# Substitutions in a minibinder against a RES domain protein

The target is a RES domain-containing protein from Bacteroidota.

Target sequence: MLVYRIAHKKYADSLFASGLEGRWNSEGKKVLYTAESISLAYLETMNYRKGMGYNDDFRIMIIKLPQTDFSMVSSAELPSDWRDFRNYHECQKIGDRWFDDTKNLALKVPSAVVPENYNVIINTLHQDYNKVKLIEVLPFHPDERLEKIIKKYKDN

Starting binder sequence: HLSPEEREEYKRIGRKHLKRILKNVRGLGPDSDEDIEPSQEDVEDFADVLEDYPAIYQFLKSQ

Predicted complex (target, then binder):
Amino acid sequence: MLVYRIAHKKYADSLFASGLEGRWNSEGKKVLYTAESISLAYLETMNYRKGMGYNDDFRIMIIKLPQTDFSMVSSAELPSDWRDFRNYHECQKIGDRWFDDTKNLALKVPSAVVPENYNVIINTLHQDYNKVKLIEVLPFHPDERLEKIIKKYKDN
Amino acid sequence: HLSPEEREEYKRIGRKHLKRILKNVRGLGPDSDEDIEPSQEDVEDFADVLEDYPAIYQFLKSQ
Repeated sequence: MLVYRIAHKKYADSLFASGLEGRWNSEGKKVLYTAESISLAYLETMNYRKGMGYNDDFRIMIIKLPQTDFSMVSSAELPSDWRDFRNYHECQKIGDRWFDDTKNLALKVPSAVVPENYNVIINTLHQDYNKVKLIEVLPFHPDERLEKIIKKYKDN
Repeated sequence: HLSPEEREEYKRIGRKHLKRILKNVRGLGPDSDEDIEPSQEDVEDFADVLEDYPAIYQFLKSQ
């Protein structure tokens, strides 16, 4: 199974997880955030940056997961405000439980940008993490037309 | 190049998803009652992007 991550060139050549908190993990829980398709990764990157600009400093990481069972979160199980960046608490409880129990390598979660699609969160402490492979690192060049639209609405 | 009918579909699907993106840019939740209406120019420009990235268009259309 292939998953996709867009990252700054400083970090794109390794599967290192910083342990910084995210929507689905508390601080210190070392996970990798990926998208199930390159199109989803693209849209999330454009949306997440809020017009701060993407440039030649970013890369597309193509990551191969071993054949594995995954835990899955349905958006129907989440509070109505789960996508609000101020309300990570409920998502983090779910993600932390999955991380701490270490049963499944991957957690499949709804995208906050396109909830009908999934992000794939990877537990870097799982026994099968050594089977996760960085296959390729490609240049990422965001489309200037979309960047211009995003900046227009962020500043106004 | 798209037919006029195809272009209108690109604009309709593009506008729907552009509204979601712009809500997030403004810090609004996707379930917020507040709406952001993109300008006609922005809808046209985003449709141009989707024409150049058909995989992204097909992904958005499937939503």

All structures and binding effects here are computed, and would need experiments to confirm them.

## 1. Positions 22 and 31

Do valine in place of Leu22 and glutamate in place of Asp31 affect binding? The binder's Leu22, in helix 1, rests against target Tyr153, while its loop residue Asp31 has no lasting contact.

Result: They don't appear to. Predicted binding barely changes, and the starting design remains the running best. Val22 still reaches Tyr153, suggesting that a smaller nonpolar group suffices, while Glu31 lies near the like-charged target Asp84.

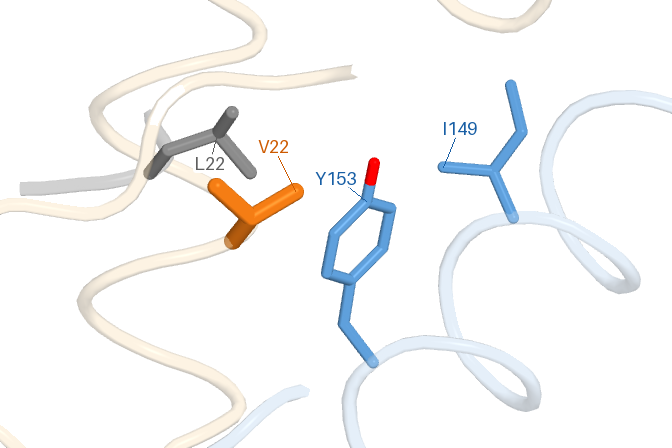
Valine in place of Leu22 near target Ile149 and Tyr153, with the old side chain gray, the new one orange and target residues blue. In every panel, a dashed line is a polar contact in that particular model; a bond that most other predictions lack is treated as absent in the text.

## 2. Positions 22 and 52

Are methionine in place of Leu22 and asparagine in place of Asp52 predicted to strengthen or weaken binding? Leu22 touches target Tyr153, and Asp52, in helix 2, forms a salt bridge with target Arg145.

Result: They are predicted to weaken it and are dropped. The mutant cannot be placed reliably on the target. Neutral asparagine cannot form the salt bridge, a plausible cost, though methionine may also contribute.

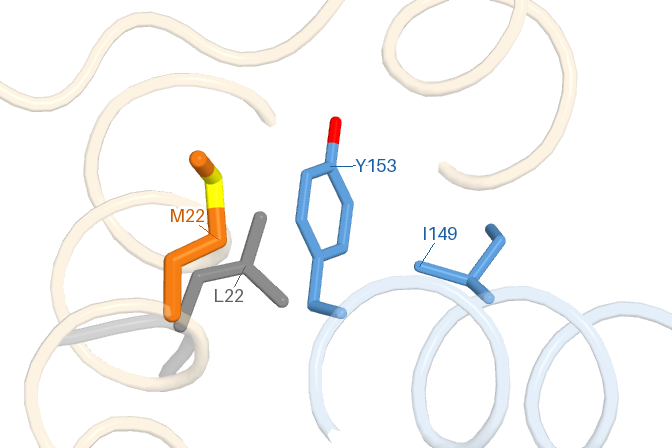
Methionine in place of Leu22, with target Ile149 and Tyr153.

## 3. Positions 38 and 41

How do lysine in place of Pro38 and arginine in place of Glu41 affect the favourability of binding? The loop residue Pro38 grazes target Tyr153, and Glu41, in helix 2, has no stable partner.

Result: Predicted favourability goes down, and neither substitution is kept. No dependable bound structure emerges. The added positive charge may be repelled by the target's Lys148 and Lys152.

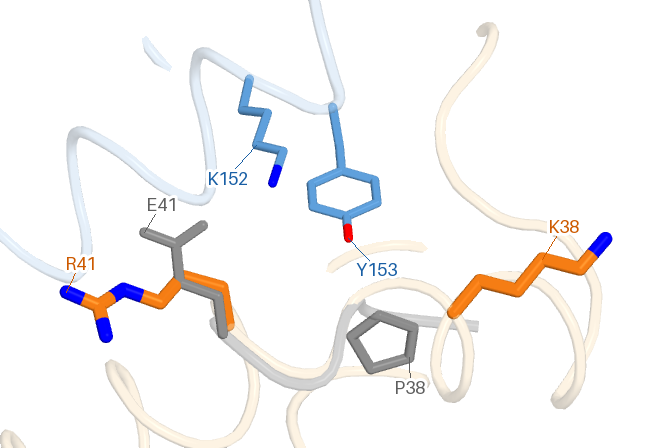
Lysine in place of Pro38 and arginine in place of Glu41, overlaid on the earlier pose near target Lys152 and Tyr153.

## 4. Positions 26, 49 and 53

How does a mutant with proline in place of Arg26, isoleucine in place of Val49 and asparagine in place of Tyr53 compare with the running best? Arg26, in helix 1, hydrogen-bonds to the target backbone at Tyr153 and Asn156. Val49, in helix 2, touches target Asp143 and Arg145, and the loop residue Tyr53 packs against and hydrogen-bonds to Asp143.

Result: It is predicted to bind about as well, so the running best stands. Pro26 gives up the hydrogen bonds, Ile49 additionally reaches target Leu146, and Asn53 keeps a bond to Asp143. Gains and losses may cancel.

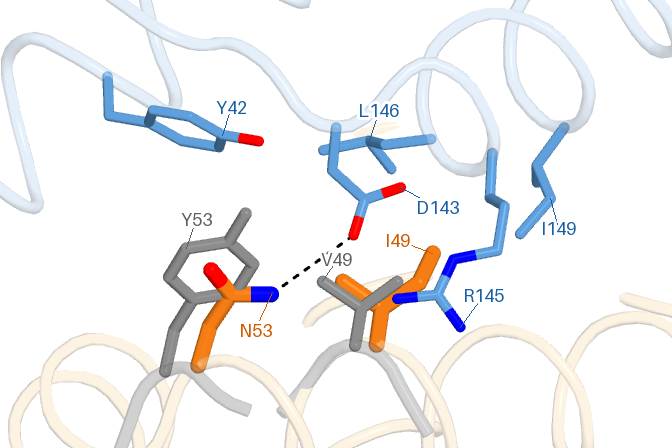
Isoleucine in place of Val49 and asparagine in place of Tyr53, near target Asp143, Arg145 and Leu146.

## 5. Positions 11 and 26

Do leucine in place of Lys11 and asparagine in place of Arg26 affect binding? Lys11, in helix 1, has no regular target contact, whereas Arg26 bonds to the backbone of target Tyr153 and Asn156.

Result: Predicted binding is about the same, and the pair is not adopted. Leu11 also finds no partner. Asn26 retains the bond to Tyr153, so arginine's length and charge seem dispensable.

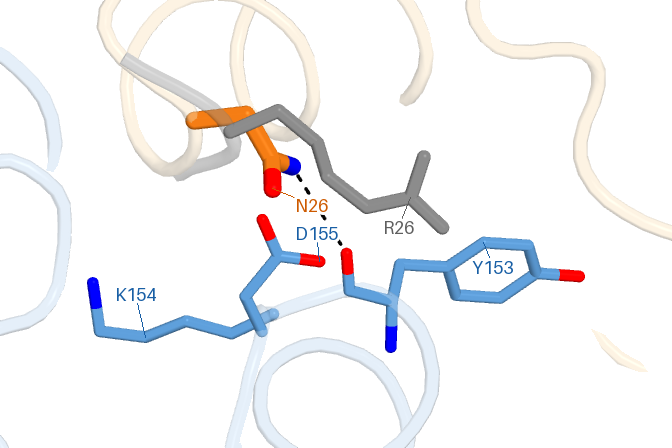
Asparagine in place of Arg26, with the old binder overlaid on the new pose beside target Tyr153, Lys154 and Asp155.

## 6. Position 46

Is tryptophan in place of Phe46 predicted to strengthen or weaken binding? The binder's Phe46, in helix 2, lies against target Leu146.

Result: Neither; predicted binding stays about level, and phenylalanine remains. Trp46 touches target Met46 as well as Leu146. This nonpolar patch apparently accommodates a larger ring without rewarding it.

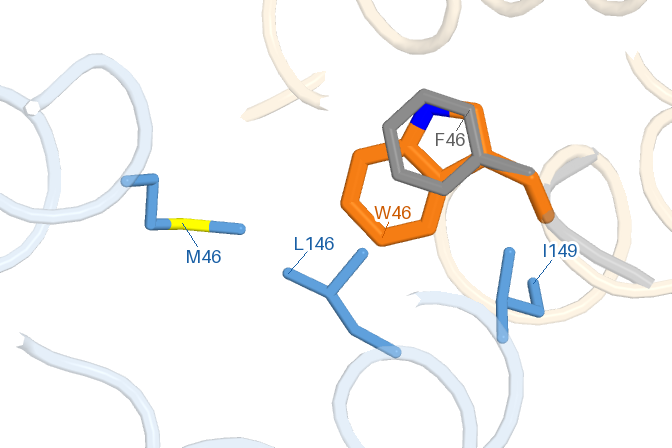
Tryptophan in place of Phe46, with the old binder overlaid on the new pose near target Met46, Leu146 and Ile149.

## 7. Position 49

How does phenylalanine in place of Val49 affect the favourability of binding? Val49 sits against target Asp143 and Arg145.

Result: Predicted favourability goes up, and this mutant becomes the running best. Phe49 contacts target Tyr42, Asp143 and Leu146. Binder Asp48 now packs against target Arg145, while binder Tyr53 lets go of Asp143. The ring probably covers nonpolar surface that valine is too short to reach.

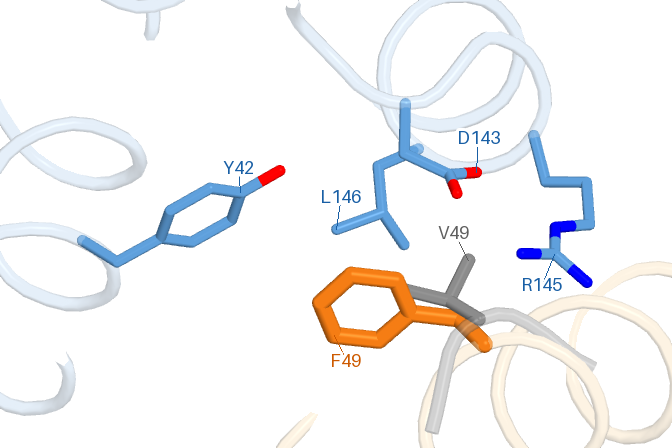
Phenylalanine in place of Val49, among target Tyr42, Asp143, Arg145 and Leu146.

## 8. Positions 28 and 56

How does a mutant with asparagine in place of Leu28 and valine in place of Ile56 compare with the running best? The loop residue Leu28 has no consistent contact, and Ile56, in helix 3, rests on target Ser39 and Tyr42.

Result: It is predicted to bind more weakly and is set aside. Asn28 remains unpaired, and Val56 loses Tyr42. That lost packing is the likelier cause, and a new salt bridge from binder Glu41 to target Lys148 evidently does not compensate.

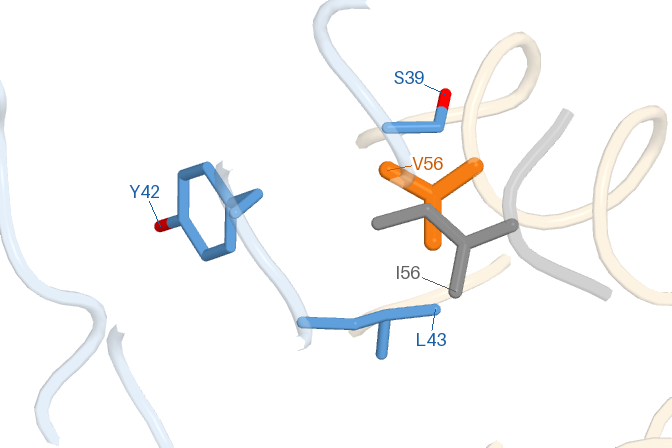
Valine in place of Ile56, with target Ser39, Tyr42 and Leu43.

## 9. Positions 22, 26 and 49

Do alanine in place of Leu22, glutamate in place of Arg26 and tyrosine in place of Phe49 affect binding? Leu22 and Arg26 both contact target Tyr153, and Phe49 meets target Tyr42, Asp143 and Leu146.

Result: They seem to: predicted binding weakens greatly, and all are discarded. The bound arrangement is too uncertain to read. Reduced packing at position 22, reversed charge at 26 or a poorly accommodated hydroxyl at 49 could each contribute.

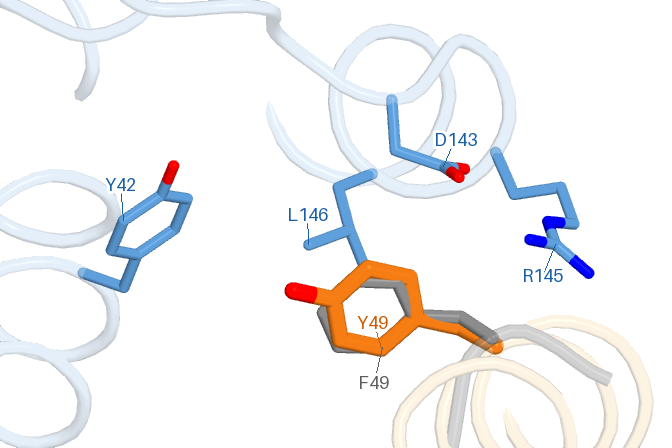
Tyrosine in place of Phe49, near target Tyr42, Asp143, Arg145 and Leu146.

## 10. Positions 26 and 49

Are asparagine in place of Arg26 and leucine in place of Phe49 predicted to strengthen or weaken binding? Arg26 bonds to the backbone of target Tyr153, while Phe49 spans target Tyr42, Asp143 and Leu146.

Result: They are predicted to weaken it, so the running best is unchanged. Asn26 bonds to the target backbone at Tyr153 and Asp155. Leu49 touches target Asp143, Arg145 and Leu146 but misses Tyr42. Since Asn26 was tolerated in mutant 5, losing the ring is the more probable cause.

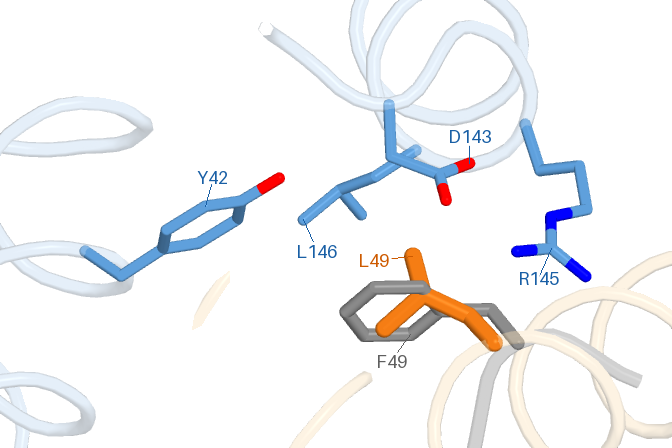
Leucine in place of Phe49, near target Tyr42, Asp143, Arg145 and Leu146.

## 11. Positions 22, 29 and 63

How do lysine in place of Leu22, tryptophan in place of Gly29 and tyrosine in place of Gln63 affect the favourability of binding? Leu22 rests on target Tyr153, the loop residue Gly29 brushes target Phe85, and the terminal Gln63 touches target Val114.

Result: Predicted favourability falls sharply, and none is kept. No trustworthy pose is found. Charge at a nonpolar contact or bulk in a flexible loop might be responsible, but the effects cannot be separated.

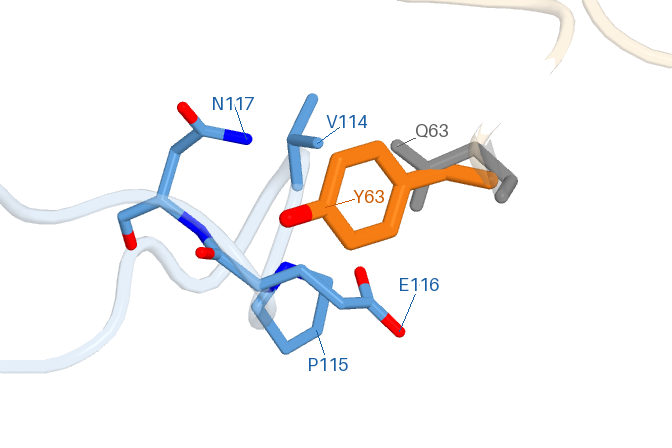
Tyrosine in place of Gln63, overlaid on the earlier pose near target Val114, Pro115, Glu116 and Asn117.

## 12. Positions 24, 25 and 28

How does a mutant with valine in place of Asn24, isoleucine in place of Val25 and asparagine in place of Leu28 compare with the running best? In helix 1, Asn24 hydrogen-bonds to target Asn47, and Val25 touches target Ile150 and Lys154. Leu28 has no steady partner.

Result: It is predicted to bind more tightly and becomes the running best. Val24 packs against target Asn47 and Ala112, Ile25 meets target Met46 and Lys154, and Asn28 skims target Phe85. Binder Ile21 gains target Val113, and binder Glu41 and Asp45 pair with target Lys148. Better nonpolar packing along helix 1 may outweigh the lost hydrogen bonds, though no single substitution can be credited.

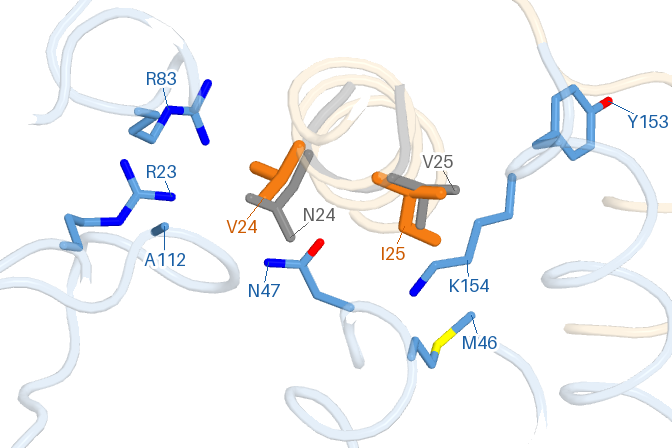
Valine in place of Asn24 and isoleucine in place of Val25, with the old binder overlaid on the new pose near target Met46, Asn47, Ala112 and Lys154.

## 13. Positions 11 and 30

Do leucine in place of Lys11 and glycine in place of Pro30 affect binding? Lys11 lacks a target partner, and the loop residue Pro30 only grazes target Arg86.

Result: They seem to: predicted binding improves, and both join the running best. Neither new residue holds a target contact, but the backbone of binder Val24 gains a hydrogen bond to target Arg49. A more flexible loop might let helix 1 settle, although the contacts do not establish the cause.

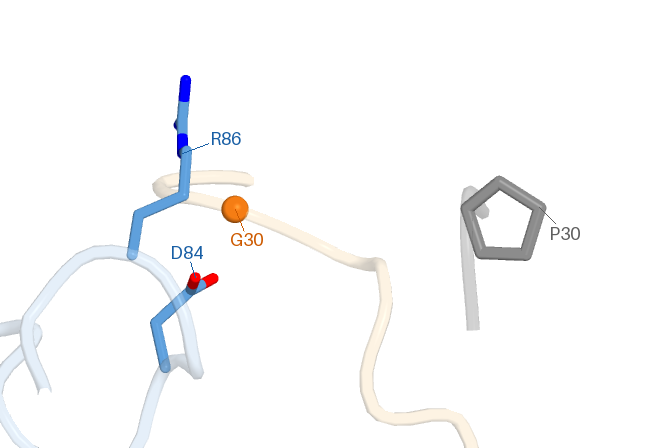
Glycine in place of Pro30, with the old binder overlaid on the new pose near target Asp84 and Arg86.

## 14. Position 18

Is valine in place of Leu18 predicted to strengthen or weaken binding? Leu18, in helix 1, lightly touches target Met46 and Ile149.

Result: It is predicted to weaken it greatly, so leucine stays. Val18 has no lasting target contact. Binder Ile21 loses target Val113, and binder Val24 loses target Arg49 and Ala112. Leucine may matter by positioning helix 1, since valine is shorter and less suited to a helix.

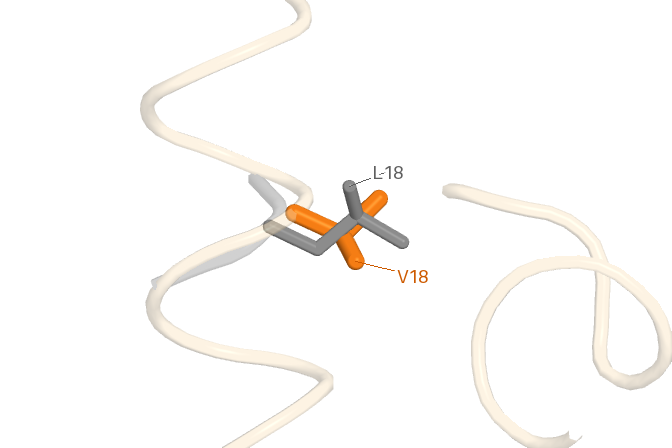
Valine in place of Leu18, with the old binder overlaid on the new pose and no target residue close enough to draw.

## 15. Positions 24 and 55

How do asparagine in place of Val24 and aspartate in place of Ala55 affect the favourability of binding? Val24 packs against target Asn47 and Ala112, and its backbone bonds to target Arg49. Ala55, in helix 3, just reaches target Ser39.

Result: Predicted favourability drops steeply, and both are rejected. The mutant has no reliable placement. Asn24 may undo the nonpolar packing, but earlier designs dock with it, so the new charge at position 55 is also suspect.

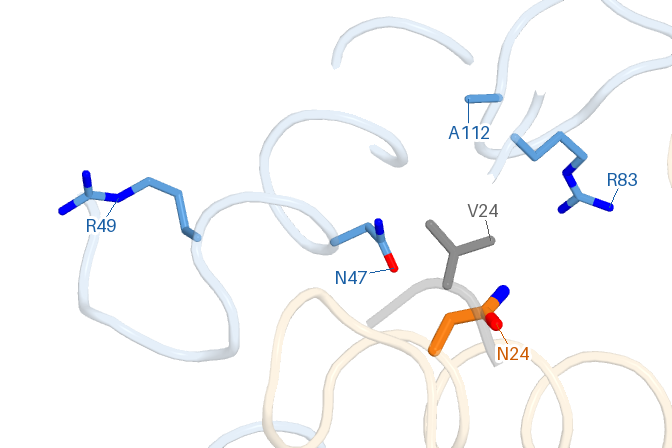
Asparagine in place of Val24, near target Asn47, Arg49, Arg83 and Ala112.

## 16. Positions 28 and 56

How does a mutant with lysine in place of Asn28 and phenylalanine in place of Ile56 compare with the running best? Asn28 now has no regular contact, while Ile56 fits against target Ser39, Tyr42 and Leu43.

Result: It is predicted to bind far more weakly and is not kept. Lys28 brushes target Lys50, a like charge. Phe56 trades target Tyr42 and Leu43 for Met46, and binder Ile21 and Val24 lose contacts. The ring may fit this site poorly, though lysine could share the blame.

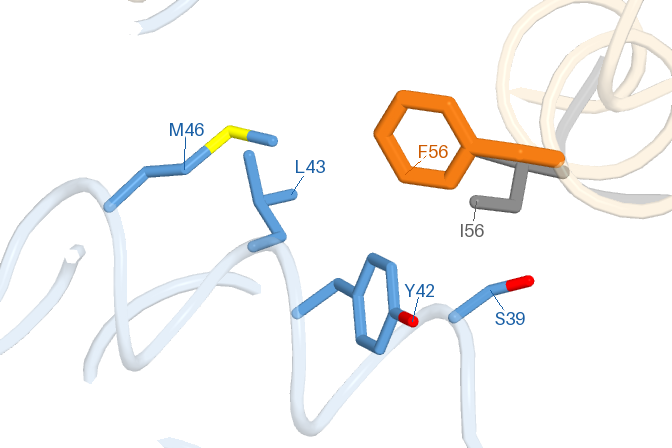
Phenylalanine in place of Ile56, with target Ser39, Tyr42, Leu43 and Met46.

## 17. Position 60

Does phenylalanine in place of Leu60 affect binding? Leu60, in helix 3, packs against target Leu43.

Result: It seems to: predicted binding weakens greatly, and leucine is retained. The binder shifts, bringing Phe60 against target Ile38. Binder Arg20 loses its salt bridge to target Glu116, and binder Ile21 loses target Met46 and Val113. The ring is probably too bulky for leucine's place.

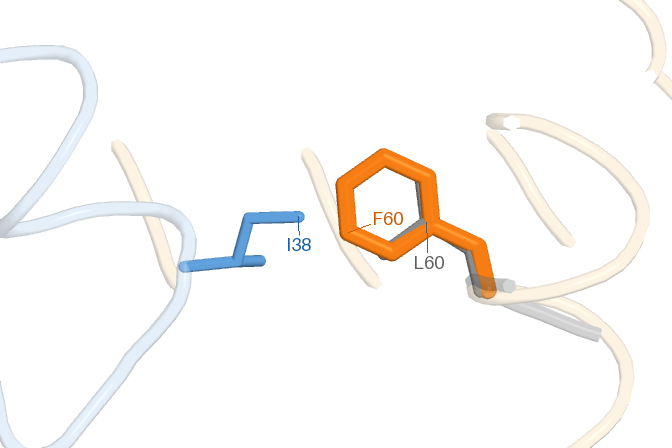
Phenylalanine in place of Leu60, with the old binder overlaid on the new pose near target Ile38.

## What does this target want from a binder?

The best design overall is mutant 13, which carries Leu11, Val24, Ile25, Asn28, Gly30 and Phe49. It is predicted to bind far better than the starting design, with a confidently modelled interface.

Final binder sequence: HLSPEEREEYLRIGRKHLKRILKVIRGNGGDSDEDIEPSQEDVEDFADFLEDYPAIYQFLKSQ

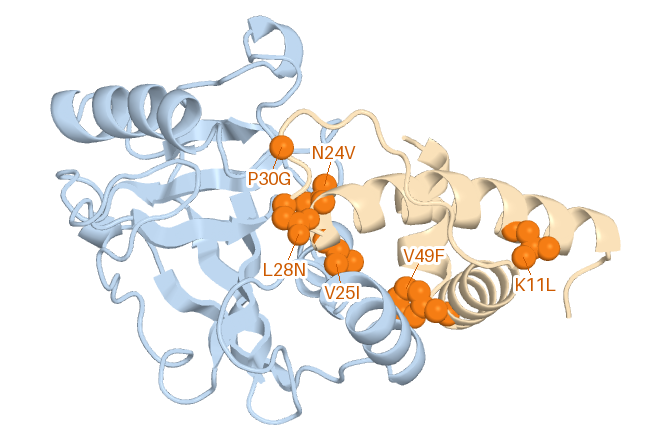
The whole final complex, with the target pale blue, the binder pale orange and side chains that differ from the start as orange spheres.

The predictions favor closely fitted nonpolar side chains across the binder's helices. In helix 1, Ile21, Val24 and Ile25 cover target Met46, Asn47, Ala112 and Val113, apparently supported by Leu18, while Leu22 meets target Tyr153. In helix 2, position 46 accepts either phenylalanine or tryptophan against target Leu146, and position 49 favors phenylalanine, which reaches target Tyr42. In helix 3, Ile56, Phe59 and Leu60 gather around target Leu43.

Acidic side chains complement the target's basic helix: binder Glu41, Asp42 and Asp52 pair with target Lys148, Lys152 and Arg145, respectively. Binder Arg20 adds a salt bridge to target Glu116, while position 26 appears tolerant of asparagine or proline.

The predictions argue most directly against valine at binder position 18 and phenylalanine at 60. With less certainty, because these substitutions came in combinations, they also disfavor shrinking or enlarging Ile56, replacing Phe49, removing the charge of Asp52, and adding positive charge near the target's lysines.